A binder for this site has to cover a surface rich in alanine, proline and valine, whose compact side chains offer little to grip, while also accommodating backbone groups and charged residues that would otherwise interact with water. The site belongs to a bacterial formylmethanofuran dehydrogenase subunit E domain-containing protein, and the binder was a 74-residue miniprotein. None of these binders was made or tested, so every structure and binding effect described here is a prediction.

Target sequence: MPFPAFFDDAPAITLFDPLAAFLGAPSDGMIRYGYGDAVRLAGHSCPTVAGAWLMSLAAMAALWPGAVPERGQMRVMMADAQDSGVTGVMAAVAGLVTGAAGAGGFKGIAGRFTRADLLAFGAATGAEMTFQRLDTGCRVAASYHPELVPADPEMRDRLQSLLSGRGDAEDAQRFAQLWQDRVKRILVDHADEPGLIQLTVTA

Starting binder: SEETIVGAVYLNADDKTYVFMHSNLGFSAWVIDQNTGEVEPIDIGVESAEEWRRYVRRMRRELRRRREEERRRR

In silico complex, binder last:
């Protein structure tokens, strides 16, 4: 079965990746990422993956206003530790689209195209995620407020039935539908919600 | 100067990505060609957050309609 149809309506981004161009795949360095790519990376579609996706794309639009963002040209700093709550999941999604990696990332070629040590945790930045453009030093602090898009109460009831061992196939199907309906509302229906994603840009 | 982004919206249709930004410093918009990476600015002519939200909602409806129309032609 394919992904839910609404994935095609979610925000998507095109970036220029100079390493990809240098190595010839894609030869023009233009890489497109859609929400489905974040889901393939994470192994699931949820409000956390959606939020990290939205924060990452919004931050890149802010760092490259009127331009194509450059993959590999930014540092990503997570406020919390990697193993704290959902921080690792958010960082994985941001790393996919930004190219920022931890110590195990690509070391570069003759000092160029380095991706290692661009992703950090435990940063005292005051925001869930902070993105910093390397060539300009410009920073974007991002926060995510999914409580503005609450889950249908029926979703929790269906989940409780399933976890207690009382649920059936209909409960499972309805739970999954309601779960993805909230993700759709976050990614598509509330895309213009001013408070859902908030960014502060500092030069 | 510190800029606070209040809204950032991406809309896709016709192999293009439309980006609409609203901040305390003003409004900006541009379109990226998904195949070439070329970028063109868009003058959306809004002067308030309320106008910006109305513009974005109208564009979302129009671009969704175009995508649905494209699917029917296939």
């Amino acid at each position: 079965m394919p992904f839910p149809a609404f994935f095609d309506d979610a925000p998507a981004i095109t970036l220029f990746d100079p390493l990809a161009a240098f190595l010839g795949a894609p030869s023009d360095g233009m890489i497109r990422y859609g929400y489905g790519d974040a889901v393939r990376l994470a192994g699931h579609s949820c409000p956390t993956v959606a939020g990290a996706w939205l924060m990452s794309l919004a931050a890149m639009a802010a760092l490259w206003p009127g331009a194509v963002p450059e993959r590999g040209q930014m540092r990503v700093m997570m406020a919390d530790a990697q193993d704290s709550g959902v921080t690792g999941v958010m960082a994985a999604v941001a790393g996919l689209v930004t190219g920022a990696a931890g110590a195990g990332g690509f070391k570069g070629i003759a000092g160029r195209f380095t991706r290692a040590d661009l992703l950090a945790f435990g940063a005292a930045t005051g925001a869930e995620m902070t993105f910093q453009r390397l060539d300009t030093g410009c920073r974007v602090a991002a926060s995510y407020h999914p409580e503005l898009v609450p889950a249908d109460p029926e979703m929790r009831d269906r989940l409780q039935s399933l976890l207690s061992g009382r649920g059936d196939a209909e409960d499972a199907q309805r739970f999954a539908q309601l779960w993805q309906d909230r993700v759709k509302r976050i990614l598509v229906d509330h895309a213009d919600e001013p408070g859902l994603i908030q960014l502060t840009v500092t030069a | 100067s510190e800029e606070t982004i209040v809204g950032a919206v991406y809309l896709n249709a016709d192999d293009k990505t439309y980006v609409f930004m609203h901040s305390n410093l003003g409004f900006s918009a541009w379109v990226i060609d998904q195949n070439t990476g070329e970028v063109e600015p868009i003058d959306i002519g809004v002067e308030s957050a309320e106008e910006w939200r109305r513009y974005v909602r109208r564009m979302r409806r129009e671009l969704r309609r175009r995508r649905e129309e494209e699917r029917r032609r296939r």

In the starting model, the binder's first strand paired with a target strand through backbone hydrogen bonds, from Glu3 to target Val201 and from Ile5 to target Leu199. Side chains from the binder's sheet covered the target helix bearing Leu57, Ala58, Ala61 and Ala62, along with the loop after it. Arginines on the binder's helix reached target Asp9 and Asp192. Each variant was built on, and compared with, the best design so far, called the reference.

What R60N did to predicted binding was weaken it. On the binder's helix, Arg60 had formed a salt bridge with target Asp192, whereas the shorter, neutral asparagine only grazed target Val188. New salt bridges appeared from binder Arg64 to target Asp189 and from binder Arg71 to target Asp9, but apparently did not repay the loss. The starting design remained the reference.

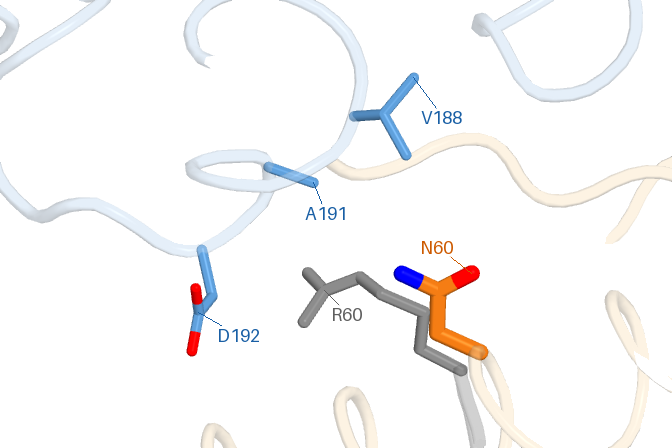
R60N near target Val188, Ala191 and Asp192, with the old side chain in gray, the new one in orange and target residues in blue. In every panel, a dashed line is a polar contact in that particular model; a bond that most other predictions lack is treated as absent in the text.

When Q34E went into the binder, predicted affinity rose sharply. Gln34, in a binder loop, already lay against target Arg32. Glutamate is nearly the same shape, so it kept that packing while its negative charge added a salt bridge, the likely source of the gain. Binder Asn12 also settled against target Ala12 and hydrogen-bonded to its backbone. This variant became the reference.

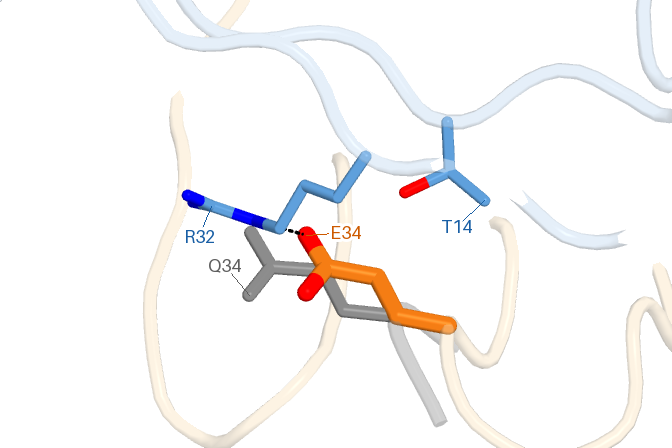
Q34E beside target Thr14 and Arg32.

Judged against the new reference, V6M improved modelled binding. Val6, on the first strand, had only brushed target Glu193, Pro194, Gly195 and Ile197, and methionine made similarly faint contact with the first three. The contacts did not explain the improvement. Met6 was carried forward with Glu34.

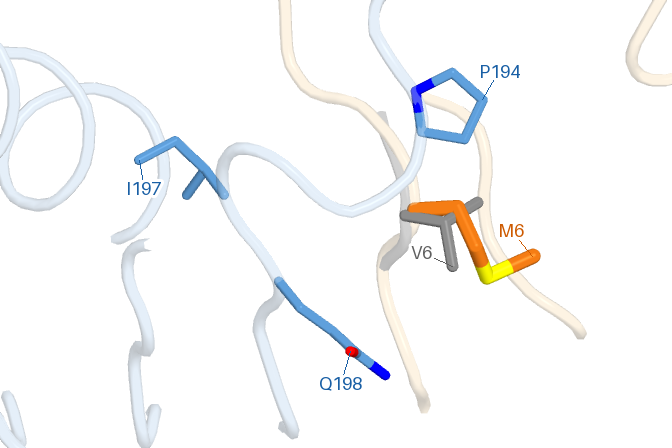
V6M near target Pro194, Ile197 and Gln198.

Y10I left predicted binding about as it was. Tyr10, also on the first strand, had rested against target Pro11, Ile13, Leu57 and Ala61 and hydrogen-bonded to the backbone of the latter two. Isoleucine retained only the packing with Pro11 and Leu57, and binder residues 3, 5 and 8 lost some packing too. A smaller nonpolar group seemed to suffice here, but it offered no advantage and was not kept.

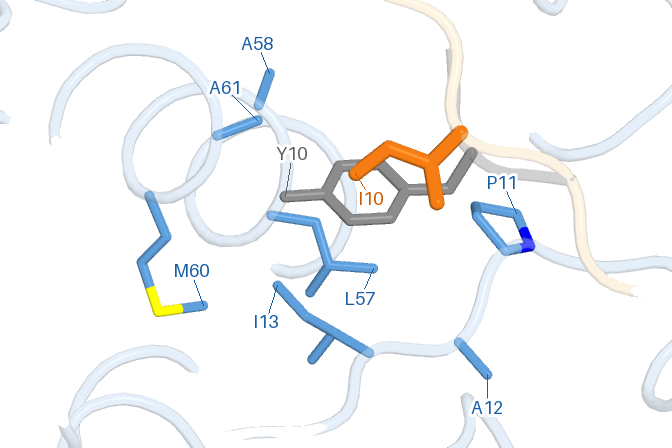
Y10I among target Pro11, Ile13, Leu57 and Ala61.

With W30Y in the binder, computed affinity roughly held. On the third strand, Trp30 had spread across target Ala61, Pro65 and Gly66. The smaller tyrosine ring covered only Gly66, and binder Met21 slipped off target Ala62. The full breadth of the indole therefore appeared dispensable, at least with another aromatic ring in its place. The reference kept Trp30.

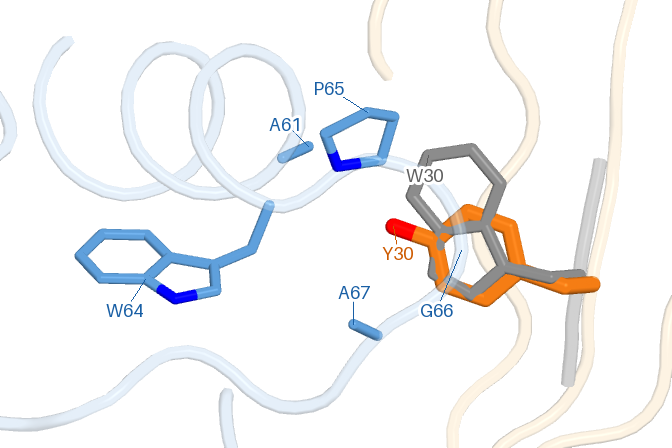
W30Y alongside target Ala61, Pro65 and Gly66.

Compared with the reference, Y10F brought no appreciable change in predicted binding. Phenylalanine is tyrosine without the hydroxyl, and it preserved the ring's packing while giving up the hydrogen bonds to the backbone of target Leu57 and Ala61. Those bonds probably contributed little overall, as can happen when polar groups merely trade water for each other. Tyr10 stayed.

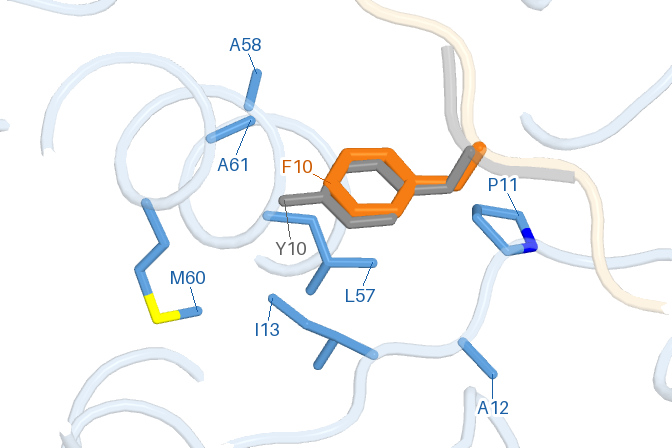
Y10F with target Pro11, Ile13, Leu57 and Ala61 around it.

The effect of E34H/R53H/R64H was to weaken predicted binding greatly. Binder position 34 lost its salt bridge to target Arg32, and position 64 lost its bridge to target Asp9. The histidines did form hydrogen bonds with the target, His34 to Thr14 and Arg32, His53 to Asp192 and His64 to Asp9, although binder Asn12 lost its bond to target Ala12. Histidine is mostly uncharged at neutral pH and was plausibly a poor substitute where charges had paired. No single swap could be blamed, and all were dropped.

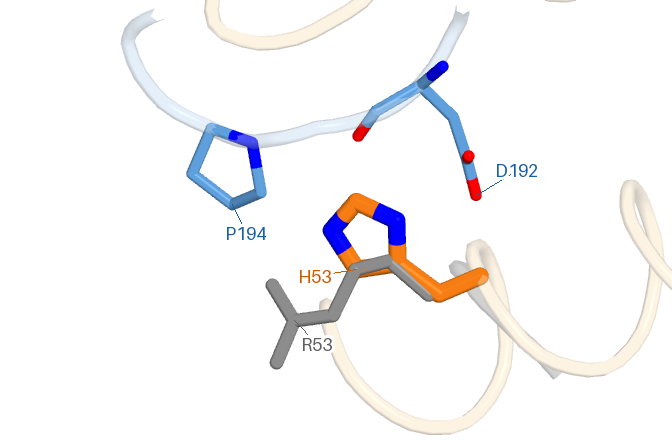
The R53H swap near target Asp192 and Pro194.

When T17L was introduced, modelled affinity fell steeply. Thr17, on the binder's second strand, had made only glancing contact with target Ala12 and Thr14. Leucine pressed against target Ile13, but packing was lost between binder Glu34 and target Arg32 and between binder Val9 and target Ala191. The larger side chain may have gained its own contact by unsettling the fit elsewhere. Thr17 was retained.

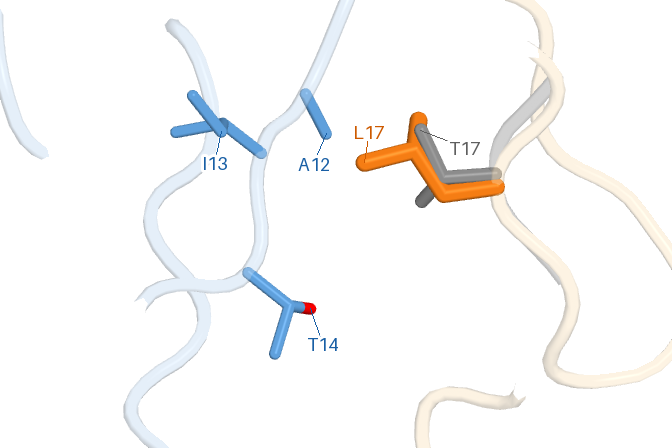
T17L next to target Ala12, Ile13 and Thr14.

Relative to the reference, E2G/E3N/N12D gave much poorer predicted binding. Along the first strand, Gly2 lacked the packing that Glu2 had made with target Thr200, while Asn3 preserved the pairing with target Val201. Asp12 gave up target Ala12 for a salt bridge with target Arg32, against which binder Glu34 no longer packed. Binder Val9 and Trp52 also shifted off target Asp192. Competition for the arginine or glycine's flexibility could have hurt, but this variant could not separate the causes. It was set aside.

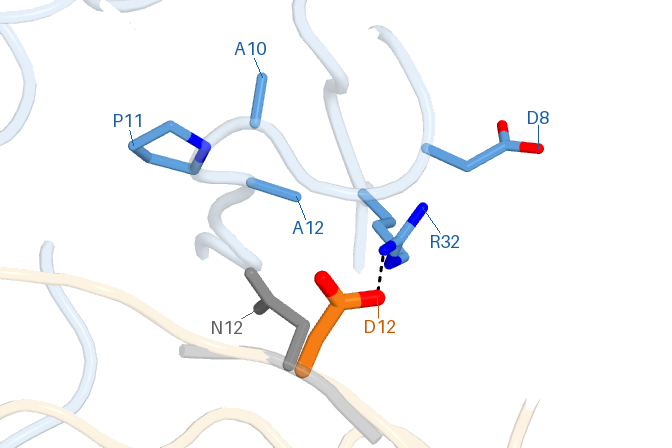
The N12D swap near target Pro11, Ala12 and Arg32.

What V19A did to computed binding was weaken it severely. Val19, on the second strand, had scarcely reached target Ala61, and alanine made no lasting contact. Further away, binder Ile5 lost its packing with target Ala62, as did binder Val9 and Trp52 with target Asp192. Valine favors strands and fills more space than alanine, so it may have supported the shape that presented these residues. The swap was rejected.

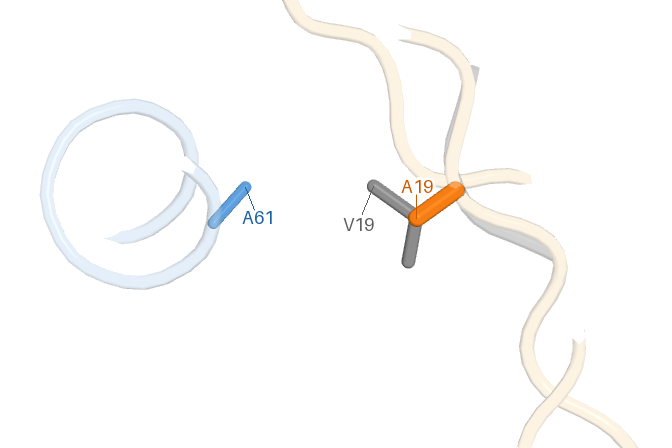
V19A opposite target Ala61.

Once W52N was in the binder, predicted affinity dropped far below that of the reference. Trp52 had extended from the binder's helix to lie against target Asp192. Asparagine found no stable partner on the target, and binder Arg67 lost packing with target Asp9. The broad indole probably supplied a surface for the target loop that a small amide could not, and Trp52 stayed.

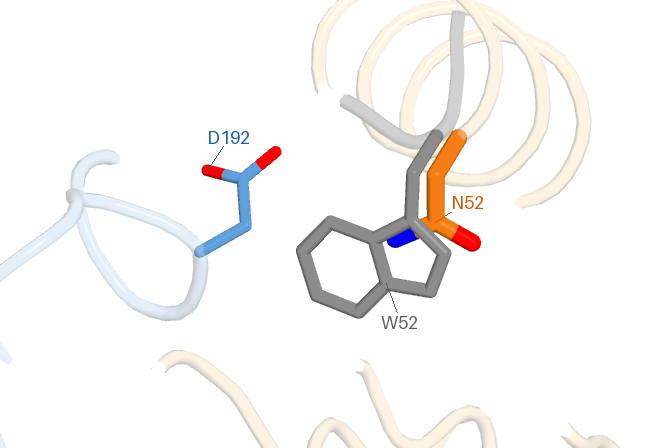
W52N beside target Asp192.

Measured in the model against the reference, N12T greatly diminished binding. Binder Asn12 had packed against target Ala12 and hydrogen-bonded to its backbone, whereas threonine made both kinds of contact with target Arg32 instead. Aspartate had switched partners similarly, but here the swap stood alone. This suggested that asparagine's reach and amide group suited the target backbone, and that another contact with the arginine was no replacement. Asn12 was kept.

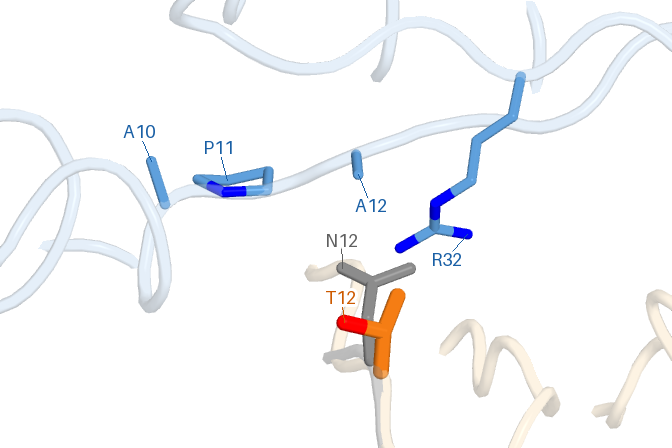
N12T with target Pro11, Ala12 and Arg32.

The effect of V39L was to weaken predicted binding. On the fourth strand, both valine and leucine lay against target Gly66 and Ala67, so the contacts gave no explanation. Valine's compact shape and preference for strands may have fitted this position better. The reference was unchanged.

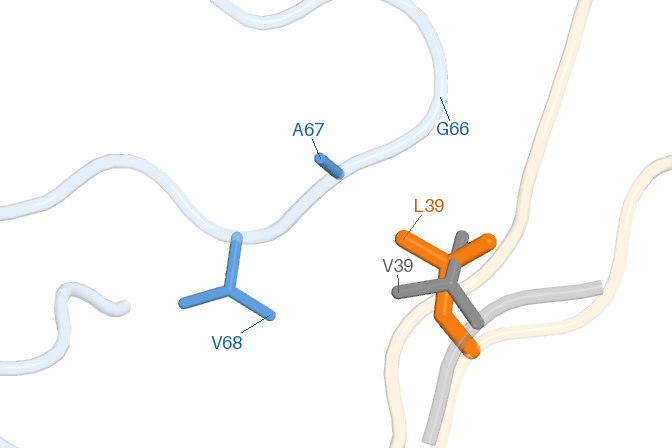
V39L next to target Gly66, Ala67 and Val68.

When E3F/M6Y/A8V went into the binder, predicted affinity rose. These first-strand positions largely kept their partners: Phe3 paired with and lay against target Val201, Tyr6 skimmed the region around target Pro194, and Val8 sat on target Ala58. Binder Ser1 gained a backbone hydrogen bond with target Ala203, extending the strand pairing. The incoming residues all favor strands and may together have steadied this edge, though none could be credited individually. The variant became the reference, with Glu34 still in place.

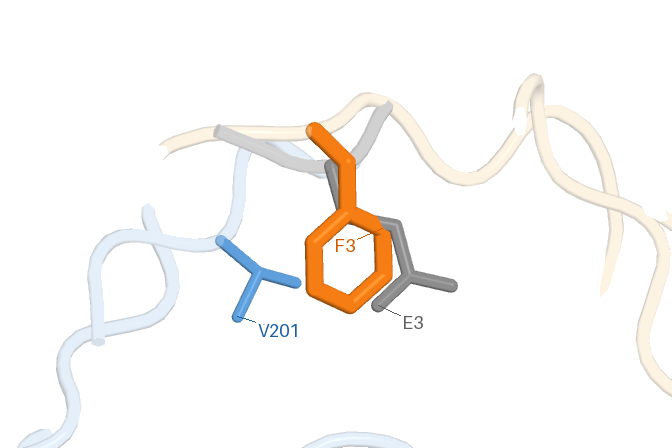
The E3F swap beside target Val201.

Judged against this reference, Y10H made essentially no difference to modelled binding. Histidine kept contact with target Pro11 and Leu57, but lost tyrosine's backbone hydrogen bonds and its packing with target Ile13 and Ala61. Every residue tried at binder position 10 touched Pro11 and Leu57 of the target, which may have been all the position required. Tyr10 again stayed.

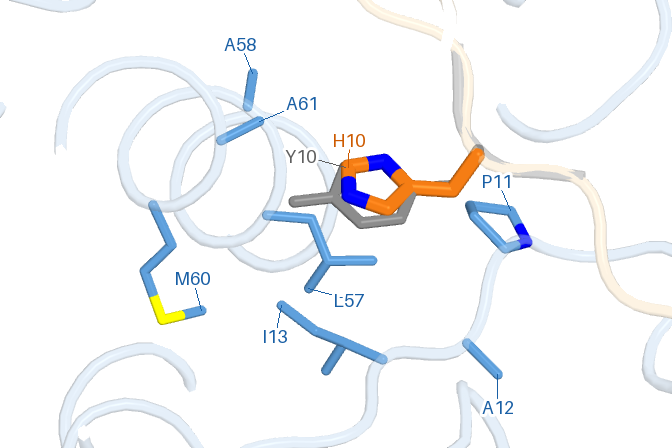
Y10H amid target Pro11, Ile13, Leu57 and Ala61.

What Y6T/V9N/R53W did to predicted binding was weaken it substantially. In the reference, binder Arg53 formed salt bridges with target Asp192 and Glu193, hydrogen-bonded to the Asp192 backbone and lay against Asp192 and Pro194. Tryptophan retained only the packing with Asp192. Binder Asn9 merely grazed target Ala191 and Asp192, where valine had fitted closely, and Thr6 had no persistent contact. All three swaps thinned the contacts with the same target loop, which probably explained their joint cost. None was carried forward.

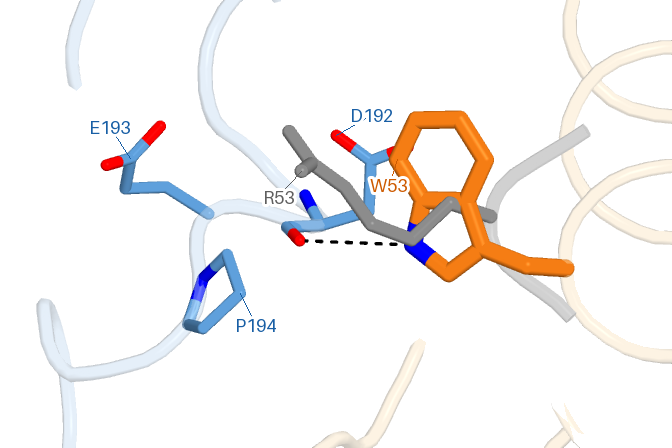
The R53W swap near target Asp192, Glu193 and Pro194.

With I5T/V56N/R67A in the binder, computed affinity fell a long way. Thr5 kept the backbone pairing and packing with target Leu199, but lost isoleucine's nonpolar contacts with target Ala62 and Val201. Ala67 could not replace arginine's salt bridge to target Asp9. Binder position 56 remained at the fringe of target Asp192, while Trp52 and Arg53 of the binder lost interactions with that residue. Any of these losses could have contributed, and the variant was discarded.

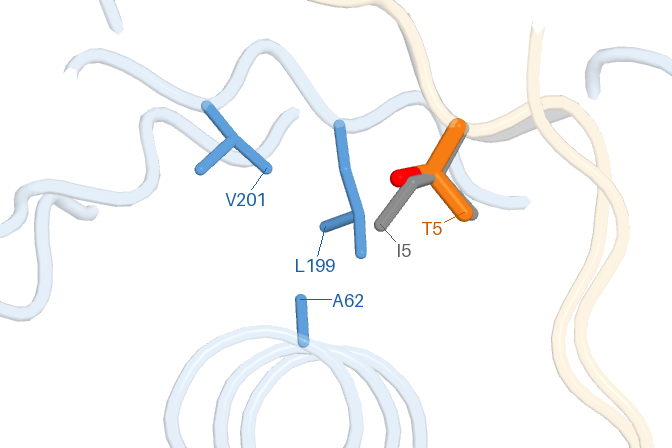
The I5T swap among target Ala62, Leu199 and Val201.

The best design overall was therefore the starting binder with E3F/V6Y/A8V/Q34E. It was predicted to bind far better than the start, and its interface was modelled with confidence.

Final binder: SEFTIYGVVYLNADDKTYVFMHSNLGFSAWVIDENTGEVEPIDIGVESAEEWRRYVRRMRRELRRRREEERRRR

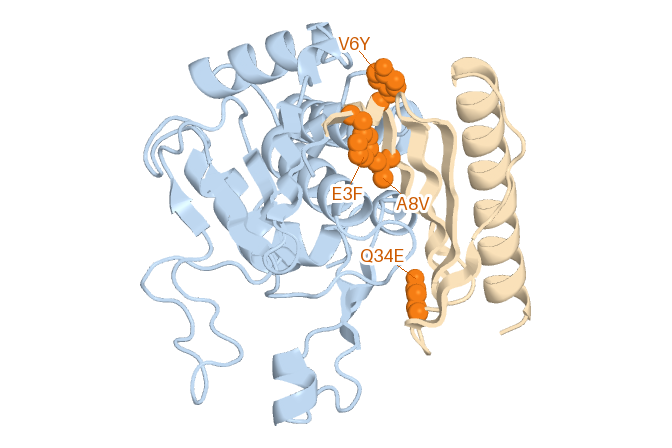
The final complex, with the target in pale blue, the binder in pale orange and the side chains that differ from the start as orange spheres.

The predictions favored a binder whose first strand paired with the target backbone from Leu199 to Ala203 and carried strand-forming side chains, including nonpolar ones at positions 5, 8 and 9. They also favored complementary charges. The clearest case was glutamate at binder position 34 facing target Arg32, while the helix did best with arginine at position 60 and, on the less direct evidence of combined swaps, at positions 53, 64 and 67 facing the target's acidic residues. Binder position 12 preferred asparagine against the backbone of target Ala12, and position 52 preferred a broad tryptophan ring against target Asp192.

There was latitude at binder position 10, which accepted isoleucine, phenylalanine or histidine, and at position 30, which accepted tyrosine. The changes to avoid in the binder, by these predictions, were removing its paired charges, redirecting position 12 toward target Arg32, shrinking Val19 or Trp52, and enlarging Thr17 or Val39 to leucine. At positions 17 and 19, the models strongly favored keeping the compact, branched threonine and valine, even though they hardly touched the target.